The target is an Agenet domain-containing protein from a flowering plant, possibly just one domain of it.

Target sequence: MEFNKGDHVEVASKEDGFLGSYFEAILISYLAINKKYIVQYKTLVKDDLSGPLEEVVSLPELRPVPPEIEVNEFDLCDQVDAFDSDGWWVGMVTAKIGRKYAVYFENFGVECVYHAKDLRVHQDWIDGTWISSKENEISD

The site spans strands and loops of the target, mixing aromatic residues (Phe18, Phe23, Trp89, Phe105, Phe108) with acidic ones (Glu15, Asp47, Glu55, Asp84, Asp86). The binder is a 68-residue minibinder that faces it with three strands and their loops.

Starting binder: MRYEYSLKLVHLARYGGTRWLEIFRLRTVDLDTGRVIDNDFMADPRAESRDAVYEALEENKRFVEALQ

The predicted pose of the binder on its target:
Amino acid sequence: MEFNKGDHVEVASKEDGFLGSYFEAILISYLAINKKYIVQYKTLVKDDLSGPLEEVVSLPELRPVPPEIEVNEFDLCDQVDAFDSDGWWVGMVTAKIGRKYAVYFENFGVECVYHAKDLRVHQDWIDGTWISSKENEISD
Amino acid sequence: MRYEYSLKLVHLARYGGTRWLEIFRLRTVDLDTGRVIDNDFMADPRAESRDAVYEALEENKRFVEALQ
């Protein structure tokens, strides 16, 4: 997929302490000489609170917004993204607790609880193709 | 029934603007049985961390009491 000005994208952070995170942004320009992109984050704000955070990122850090995969419920051991702290964080469902799910974040060694509305099926963007985290469902 | 509560910051990372991740662990000890329950949660980076912590403590207290 080619990225154009105004596209809704996600930025995959590679910073220490943020592994497995995706932050929603809008593509605002392409710096052809450097082959870099400028994004404006949807919810992150600058340190001085003057406006939305903007960042120069490289192509490997960018992906489209993943397609919505509707599920009735999540299963144990499903790889999911949990929306929290302005971003999506990859984790694994470890329990269903009433209407909520326990999600284990391997990168941080912690387990948090979320409603289904804050979860999505985890997907990887590889070579211009979406791959579902549930390997048996890639052909679906 | 008597409970002892403690709150510990178990993860802190910050990078540019309001991009940060704070993870708290609420530990609850049932002083009658010695049973320990941990509940972890992320704080809302746009809210004052104190308010998010108080909300988590209240929810955990209700959760623990419901287990009786």

Nothing here was tested in a lab; all structures and binding outcomes are computed. Each variant is built on the current lead, the best design so far. Residues are the binder's unless marked as the target's.

## Variant 1

Gly16, in strand 1, grazes target Asp47 and Leu53; Phe63, in the helix, has no steady contact. If Gly16Asp + Phe63Leu were built, would it beat the starting design?

Prediction: Probably not; it would fall far short, with no reliable pose. The new aspartate may repel target Asp47, though either change could be responsible.

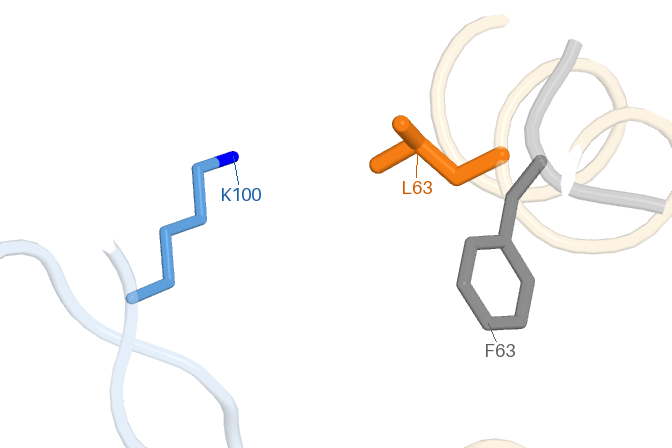
Phe63Leu overlaid on the lead's pose by target Lys100, with old side chains gray, new ones orange and target residues blue. Here and below, any dashes link polar atoms that lie close in one sampled model; a bond that most other predictions lack is treated as absent in the text.

## Variant 2

Tyr15, in strand 1, rests on target Glu15 and Phe18 and hydrogen-bonds to target Glu55. Arg25, in strand 2, brushes target Gly109 and Val110. Would ordering Tyr15His + Arg25Tyr give you a better binder?

Prediction: No, a much worse one, which the model cannot place with confidence. Histidine may be too short to reproduce the tyrosine's contacts.

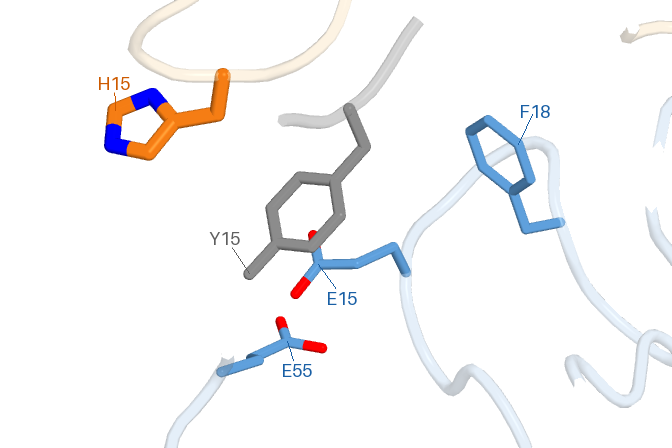
Tyr15His overlaid on the lead's pose, with target Glu15, Phe18 and Glu55.

## Variant 3

Ile23, in strand 2, packs against target Phe108 and Val110, and Arg25 lies at the interface's edge. Does Ile23Val + Arg25His belong under stronger, weaker or unchanged binding?

Prediction: Weaker. The binder docks differently, with Val23 on target Ile38 and His25 making no lasting contact. Trimming the isoleucine may loosen a hydrophobic anchor.

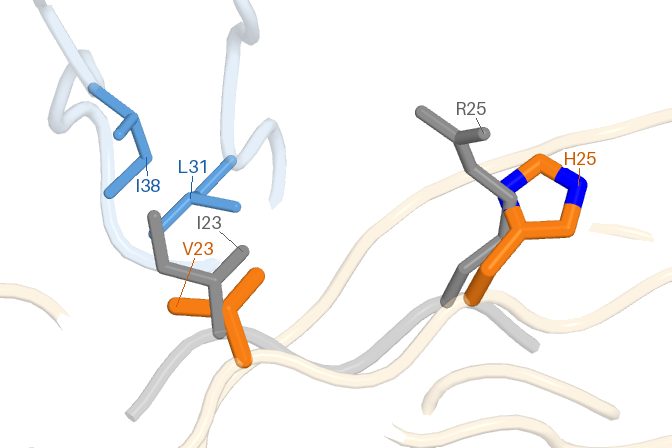
Ile23Val + Arg25His with target Leu31 and Ile38, the old binder overlaid on the variant's pose.

## Variant 4

Ala13, in strand 1, sits against target Gly17 and Phe18, near the hydrogen bond from Tyr15 to target Glu55. How does Ala13Leu + Tyr15Phe stack up against the current lead?

Prediction: Behind it. The pose shifts, taking Leu13 to target Phe108 and Phe15 to target Trp89, and the binder loses hydrogen bonds to target Gly17, Val45 and Asp47. Extra bulk at 13 or the missing hydroxyl at 15 could explain the slide.

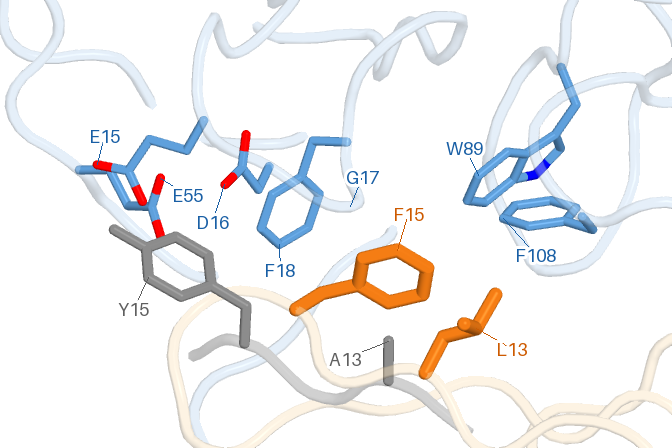
Ala13Leu + Tyr15Phe with target Gly17, Phe18, Glu55, Trp89 and Phe108.

## Variant 5

Leu21, in strand 2, lies against target Trp89 and Phe108, while Arg25 makes only glancing contact. Would Leu21Val + Arg25Tyr hurt the binder's grip?

Prediction: Yes, severely, and no dependable pose emerges. Valine may not reach both rings, although Arg25Tyr, shared with variant 2, is also a suspect.

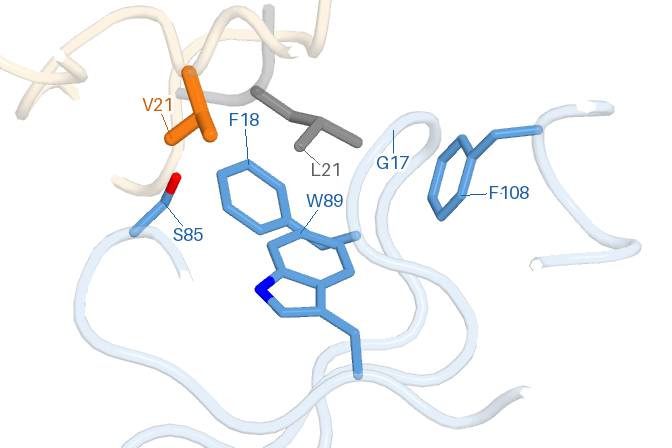
Leu21Val with target Phe18, Trp89 and Phe108.

## Variant 6

Gly17, in a loop, makes a backbone hydrogen bond to target Asp47. Asp40, in strand 3, touches target Val110 and bonds to the backbone of target Glu111. Should you expect Gly17Leu + Asp40Gln to boost binding?

Prediction: No, expect a steep decline, with no clear docking position. The turn may need a backbone shape that glycine adopts more easily than leucine.

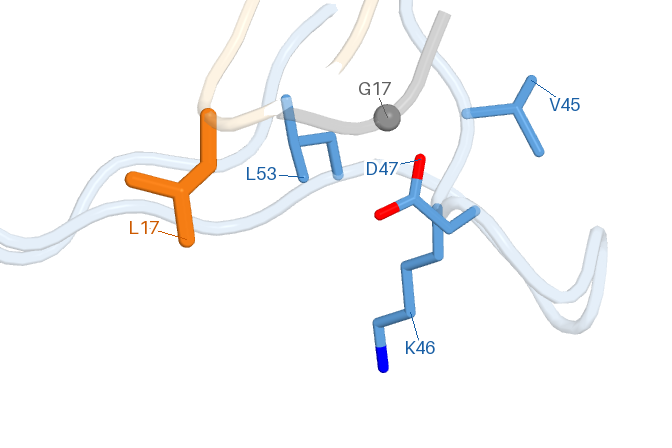
Gly17Leu overlaid on the lead's pose, with target Val45, Lys46, Asp47 and Leu53.

## Variant 7

Arg14, in strand 1, skims target Phe18. The backbone of Ala43, in strand 3, hydrogen-bonds to target Ser85. Once made, would Arg14Lys + Ala43Met outdo the current lead?

Prediction: Probably not; it would fall short. Lys14 only brushes target Phe18 and Asp47, and both the Ala43 bond and Pro45's packing on target Ser85 disappear. Methionine may nudge this stretch away.

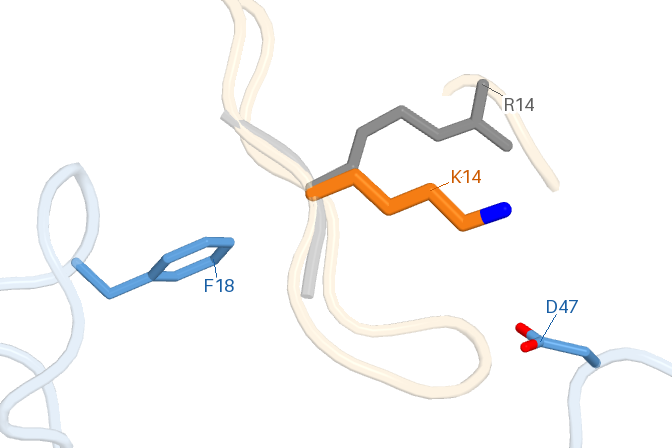
Arg14Lys with target Phe18 and Asp47.

## Variant 8

Met42, in strand 3, nestles among target Asp84, Trp89 and Phe105. Arg46, in a loop, forms a salt bridge with target Asp86. Is Met42Phe + Arg46Lys worth ordering as a better binder?

Prediction: No, it is a worse one. Phe42 keeps those neighbors and adds target Ser85 and Cys112, but Lys46 trades the bridge for packing on target Leu49, and Pro45 leaves target Ser85. Those losses may outweigh the gains, or the rigid ring may fit less well.

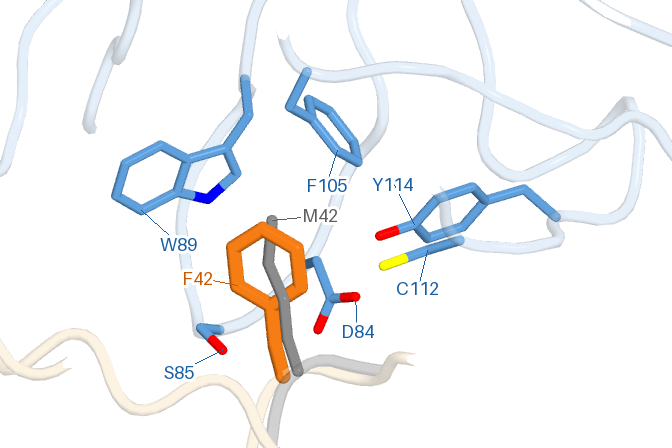
Met42Phe with target Asp84, Ser85, Trp89, Phe105 and Cys112.

## Variant 9

Leu21 spans target Trp89 and Phe108; Phe41, in strand 3, just reaches target Cys112. Which bin fits Leu21Ala + Phe41Leu: stronger, weaker or no change?

Prediction: Much weaker, without a trustworthy pose. As in variant 5, shortening Leu21 probably leaves a gap beside the target's rings.

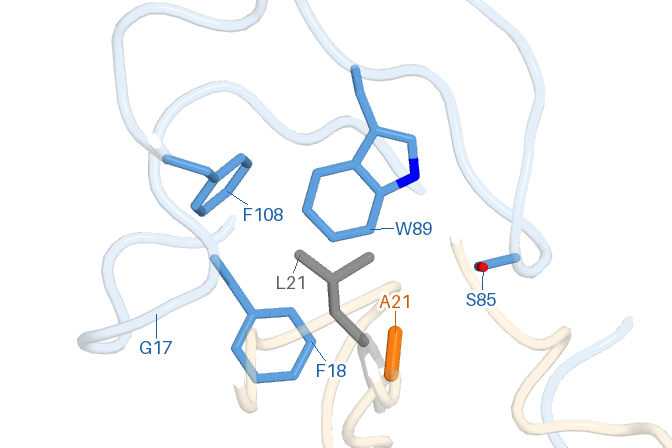
Leu21Ala overlaid on the lead's pose, with target Trp89 and Phe108.

## Variant 10

His11, in strand 1, hydrogen-bonds to the backbone of target Gly17 and leans on target Phe108. Phe41 is barely involved. Where does His11Phe + Phe41Leu stand relative to the current lead?

Prediction: Behind it. Phe11 packs on both target residues without the hydrogen bond, and Leu41 still grazes target Cys112. Tyr15 gains packing on target Glu55, while Pro45 leaves target Ser85. These contacts do not single out a cause.

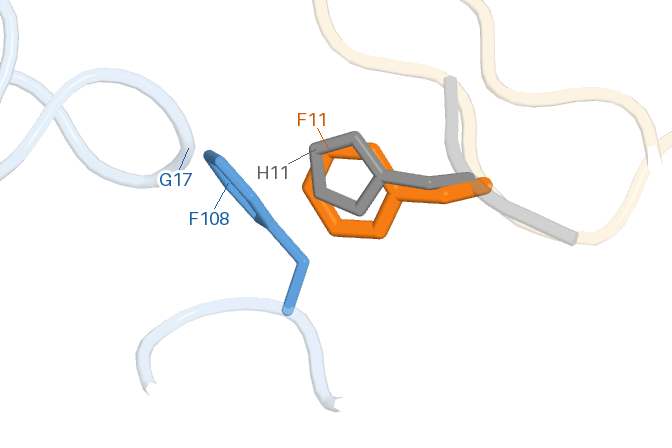
His11Phe with target Gly17 and Phe108.

## Variant 11

His11 contacts target Gly17 and Phe108, and Ala43 bonds to target Ser85. Would His11Phe + Ala43Phe weaken the binder's hold?

Prediction: Yes, greatly; the binder finds no convincing pose. Since Phe11 docks in variant 10, bulk at 43 is the likelier problem, consistent with variant 7.

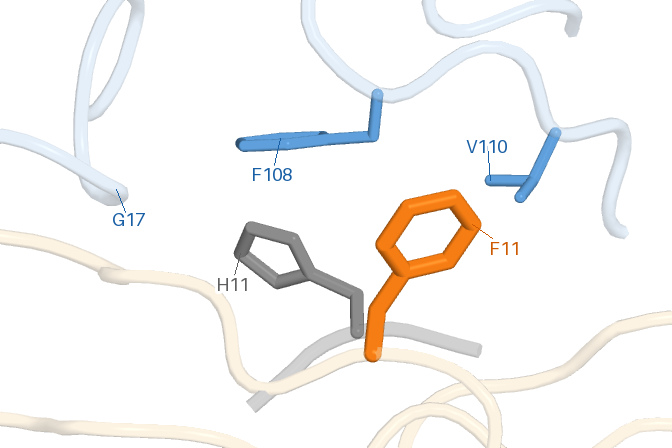
His11Phe overlaid on the lead's pose, with target Gly17, Phe108 and Val110.

## Variant 12

Tyr15 contacts target Glu15, Phe18 and Glu55, while Glu59, in the helix, lightly touches target Lys100. Is a boost likely from Tyr15Lys + Glu59Ala?

Prediction: No, expect a decline. Lys15 keeps the packing and forms salt bridges with both target glutamates; Ala59 makes no steady contact. Exposed salt bridges often add little, and may not make up for the lost ring and the lost charge at 59.

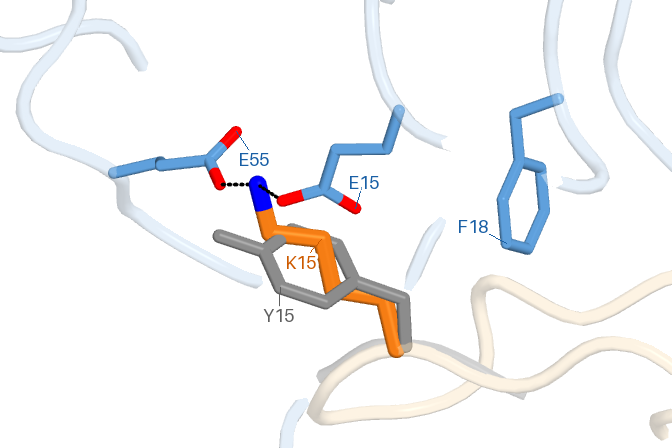
Tyr15Lys with target Glu15, Phe18 and Glu55.

## Variant 13

His11 and Ala13 both meet target Gly17, flanked by target Phe108 and Phe18. Assuming His11Glu + Ala13Glu were built, would it beat the current lead?

Prediction: Probably not; it would trail badly, with its placement uncertain. Two negative charges likely suit neither the target's rings nor its nearby Glu15 and Asp16.

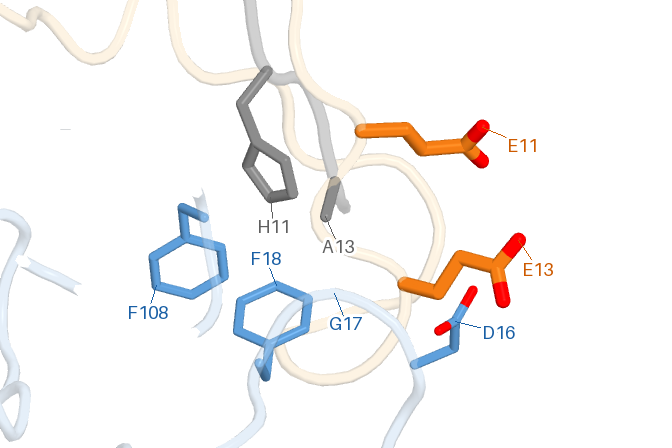
His11Glu + Ala13Glu overlaid on the lead's pose, with target Asp16, Gly17, Phe18 and Phe108.

## Variant 14

Arg19, in strand 2, packs on target Phe18, Phe23, Tyr41 and Leu44, with a hydrogen bond to that tyrosine and a salt bridge to target Glu55. Trp20 brushes target Phe18 and Ser85. Would ordering Arg19Lys + Trp20Ser get you a better binder?

Prediction: Yes, a better binder, and it becomes the current lead. Lys19 gives up target Tyr41 and Glu55, keeps the other packing and hydrogen-bonds to target Ser13. Ser20 stays marginal. Tyr15 gains packing on target Glu55, while Ala43 and Pro45 release target Ser85. Lysine may suit this partly aromatic pocket, a kind Agenet domains often use to hold methylated lysine, but removing the tryptophan could also contribute.

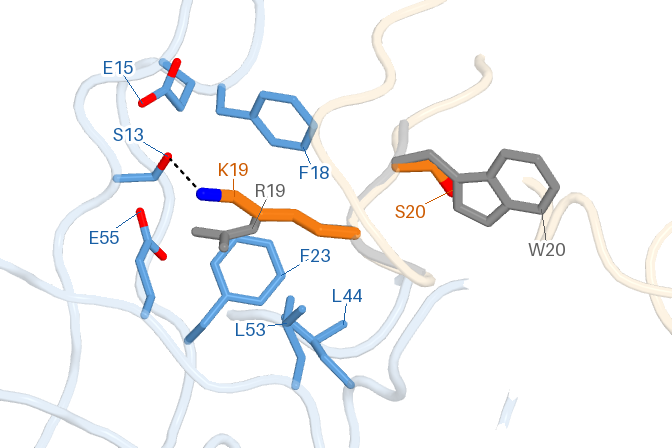
Arg19Lys + Trp20Ser with target Ser13, Phe18, Phe23, Leu44 and Glu55.

## Variant 15

In the current lead, Met42 sits among target Asp84, Trp89 and Phe105, and Phe63 rests on target Ile97. Sort Met42Ala + Phe63Lys: stronger, weaker or unchanged?

Prediction: Far weaker, and no pose is credible. Both changes remove hydrophobic packing, and alanine probably leaves the methionine's pocket largely empty.

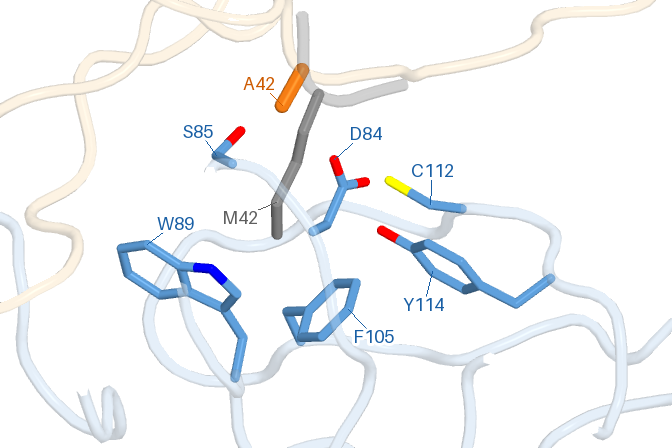
Met42Ala overlaid on the lead's pose, with target Asp84, Trp89 and Phe105.

## Variant 16

Thr18, in a loop, packs on target Val45 and bonds to its backbone through both side chain and backbone. Ile23 covers target Phe108 and Val110. How does Thr18Ala + Ile23Met compare with the current lead?

Prediction: Far behind it. Met23 keeps both partners, but Ala18 leaves target Val45 for target Leu53. Gly17's bond to target Asp47 and a salt bridge from Glu59 to target Lys100 vanish, and Asp44 comes near the like-charged target Asp86. Despite a new bond from Arg25 to target Gly109, losing threonine's hydroxyl probably unpins the loop.

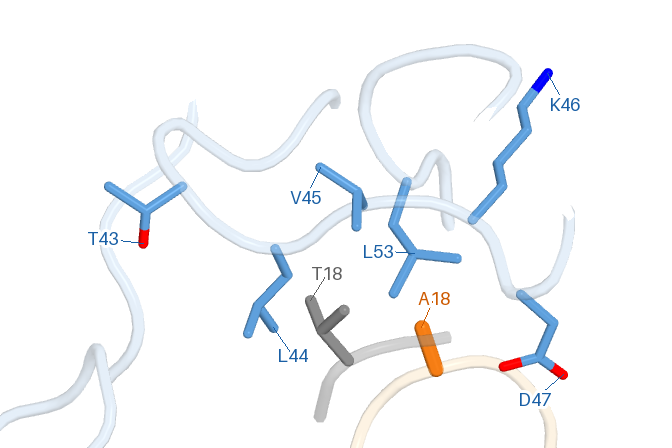
Thr18Ala with target Val45, Asp47 and Leu53.

## Variant 17

Ala13 lies against target Gly17 and Phe18; Arg46 has no steady partner in the current lead. Would Ala13Asp + Arg46Asn loosen the binder's grip?

Prediction: Yes, it would weaken binding. Asp13 keeps the same neighbors and Asn46 stays free, but hydrogen bonds from His11 to target Gly17 and from Asp40 to target Glu111 are lost. Along with variants 4 and 13, this suggests that position 13 prefers something small and uncharged.

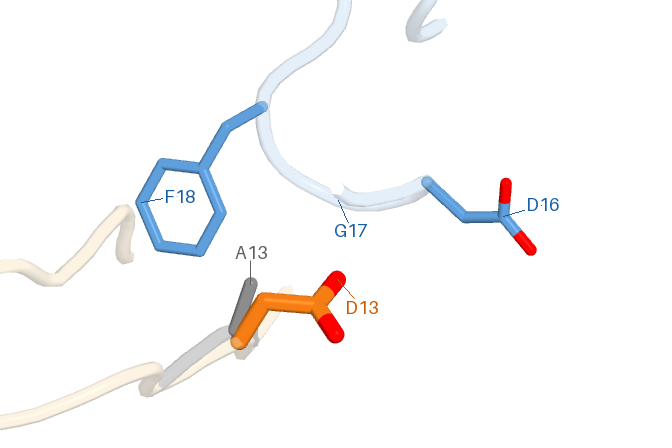
Ala13Asp with target Asp16, Gly17 and Phe18.

## Variant 18

Arg14 grazes target Phe18, and Ile23 packs on target Phe108 and Val110. Should you expect Arg14Glu + Ile23Lys to improve binding?

Prediction: No, expect a sharp drop, with no settled pose. Lysine puts a charge on a hydrophobic patch, and glutamate adds negative charge near an acidic site; either could be costly.

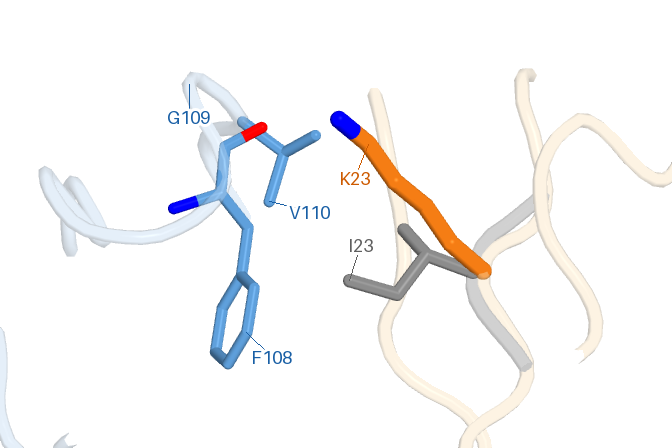
Ile23Lys overlaid on the lead's pose, with target Phe108, Gly109 and Val110.

## Variant 19

His11 still bonds to target Gly17 and touches target Phe108, while Asp44, in a loop, has no stable contact. If built, would His11Phe + Asp44Asn beat the current lead?

Prediction: Most likely, yes, and both changes are kept. Phe11 packs on target Gly17 and Phe108, and Asn44 packs on target Ser85 and bonds to it through the backbone. Met42 now reaches target Phe108, Phe63 meets target Lys100, and Arg46 forms a salt bridge with target Asp47, though Asp40 loses its hydrogen bond. Removing a negative charge near target Asp84 and Asp86 may let the loop settle. His11Phe also appears in two predicted declines, so its own contribution is unclear.

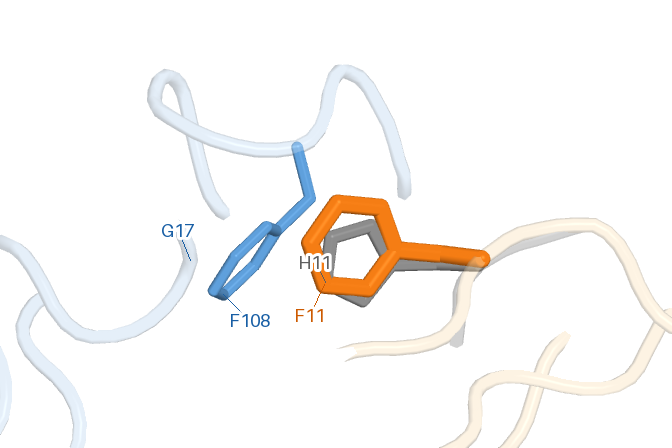
His11Phe with target Gly17 and Phe108.

## What this target wants

The best design is variant 19, carrying His11Phe + Arg19Lys + Trp20Ser + Asp44Asn. It is predicted to bind far better than the starting design, through a confidently modelled interface.

Final binder: MRYEYSLKLVFLARYGGTKSLEIFRLRTVDLDTGRVIDNDFMANPRAESRDAVYEALEENKRFVEALQ

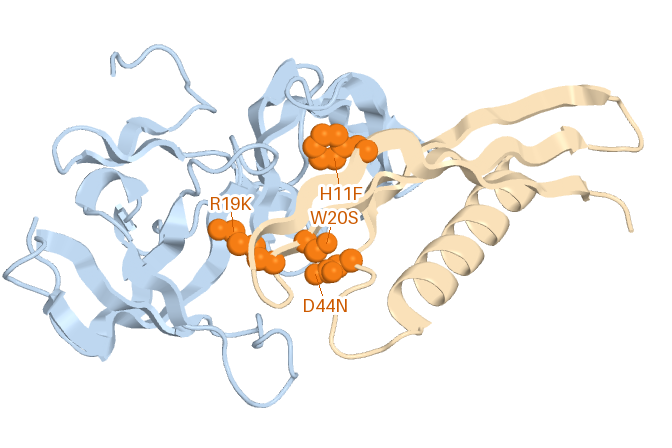
The final complex, with the target pale blue, the binder pale orange and side chains that differ from the start as orange spheres.

Because changes came in pairs, each positional preference is an inference. The predictions favor a hydrophobic center: Leu21 against target Trp89 and Phe108, Ile23 against target Phe108 and Val110, and Met42 among the target's aromatic rings. Phenylalanine is accommodated at 11, and Phe63 adds packing from the helix.

Around that center, they favor a small Ala13, Tyr15 reaching target Glu55, and Gly17 and Thr18 securing the loop to target Asp47 and Val45. Lysine at 19, paired with serine at 20, suits the pocket formed by target Phe18, Phe23 and Leu44, and a neutral residue at 44 suits the target's acidic loop around Ser85.

The predictions argue against shrinking the hydrophobic anchors, adding bulk at 13, 17 or 43, putting charge at 23, or adding acidic residues to strand 1. Extra contacts or salt bridges alone do not guarantee better predicted binding.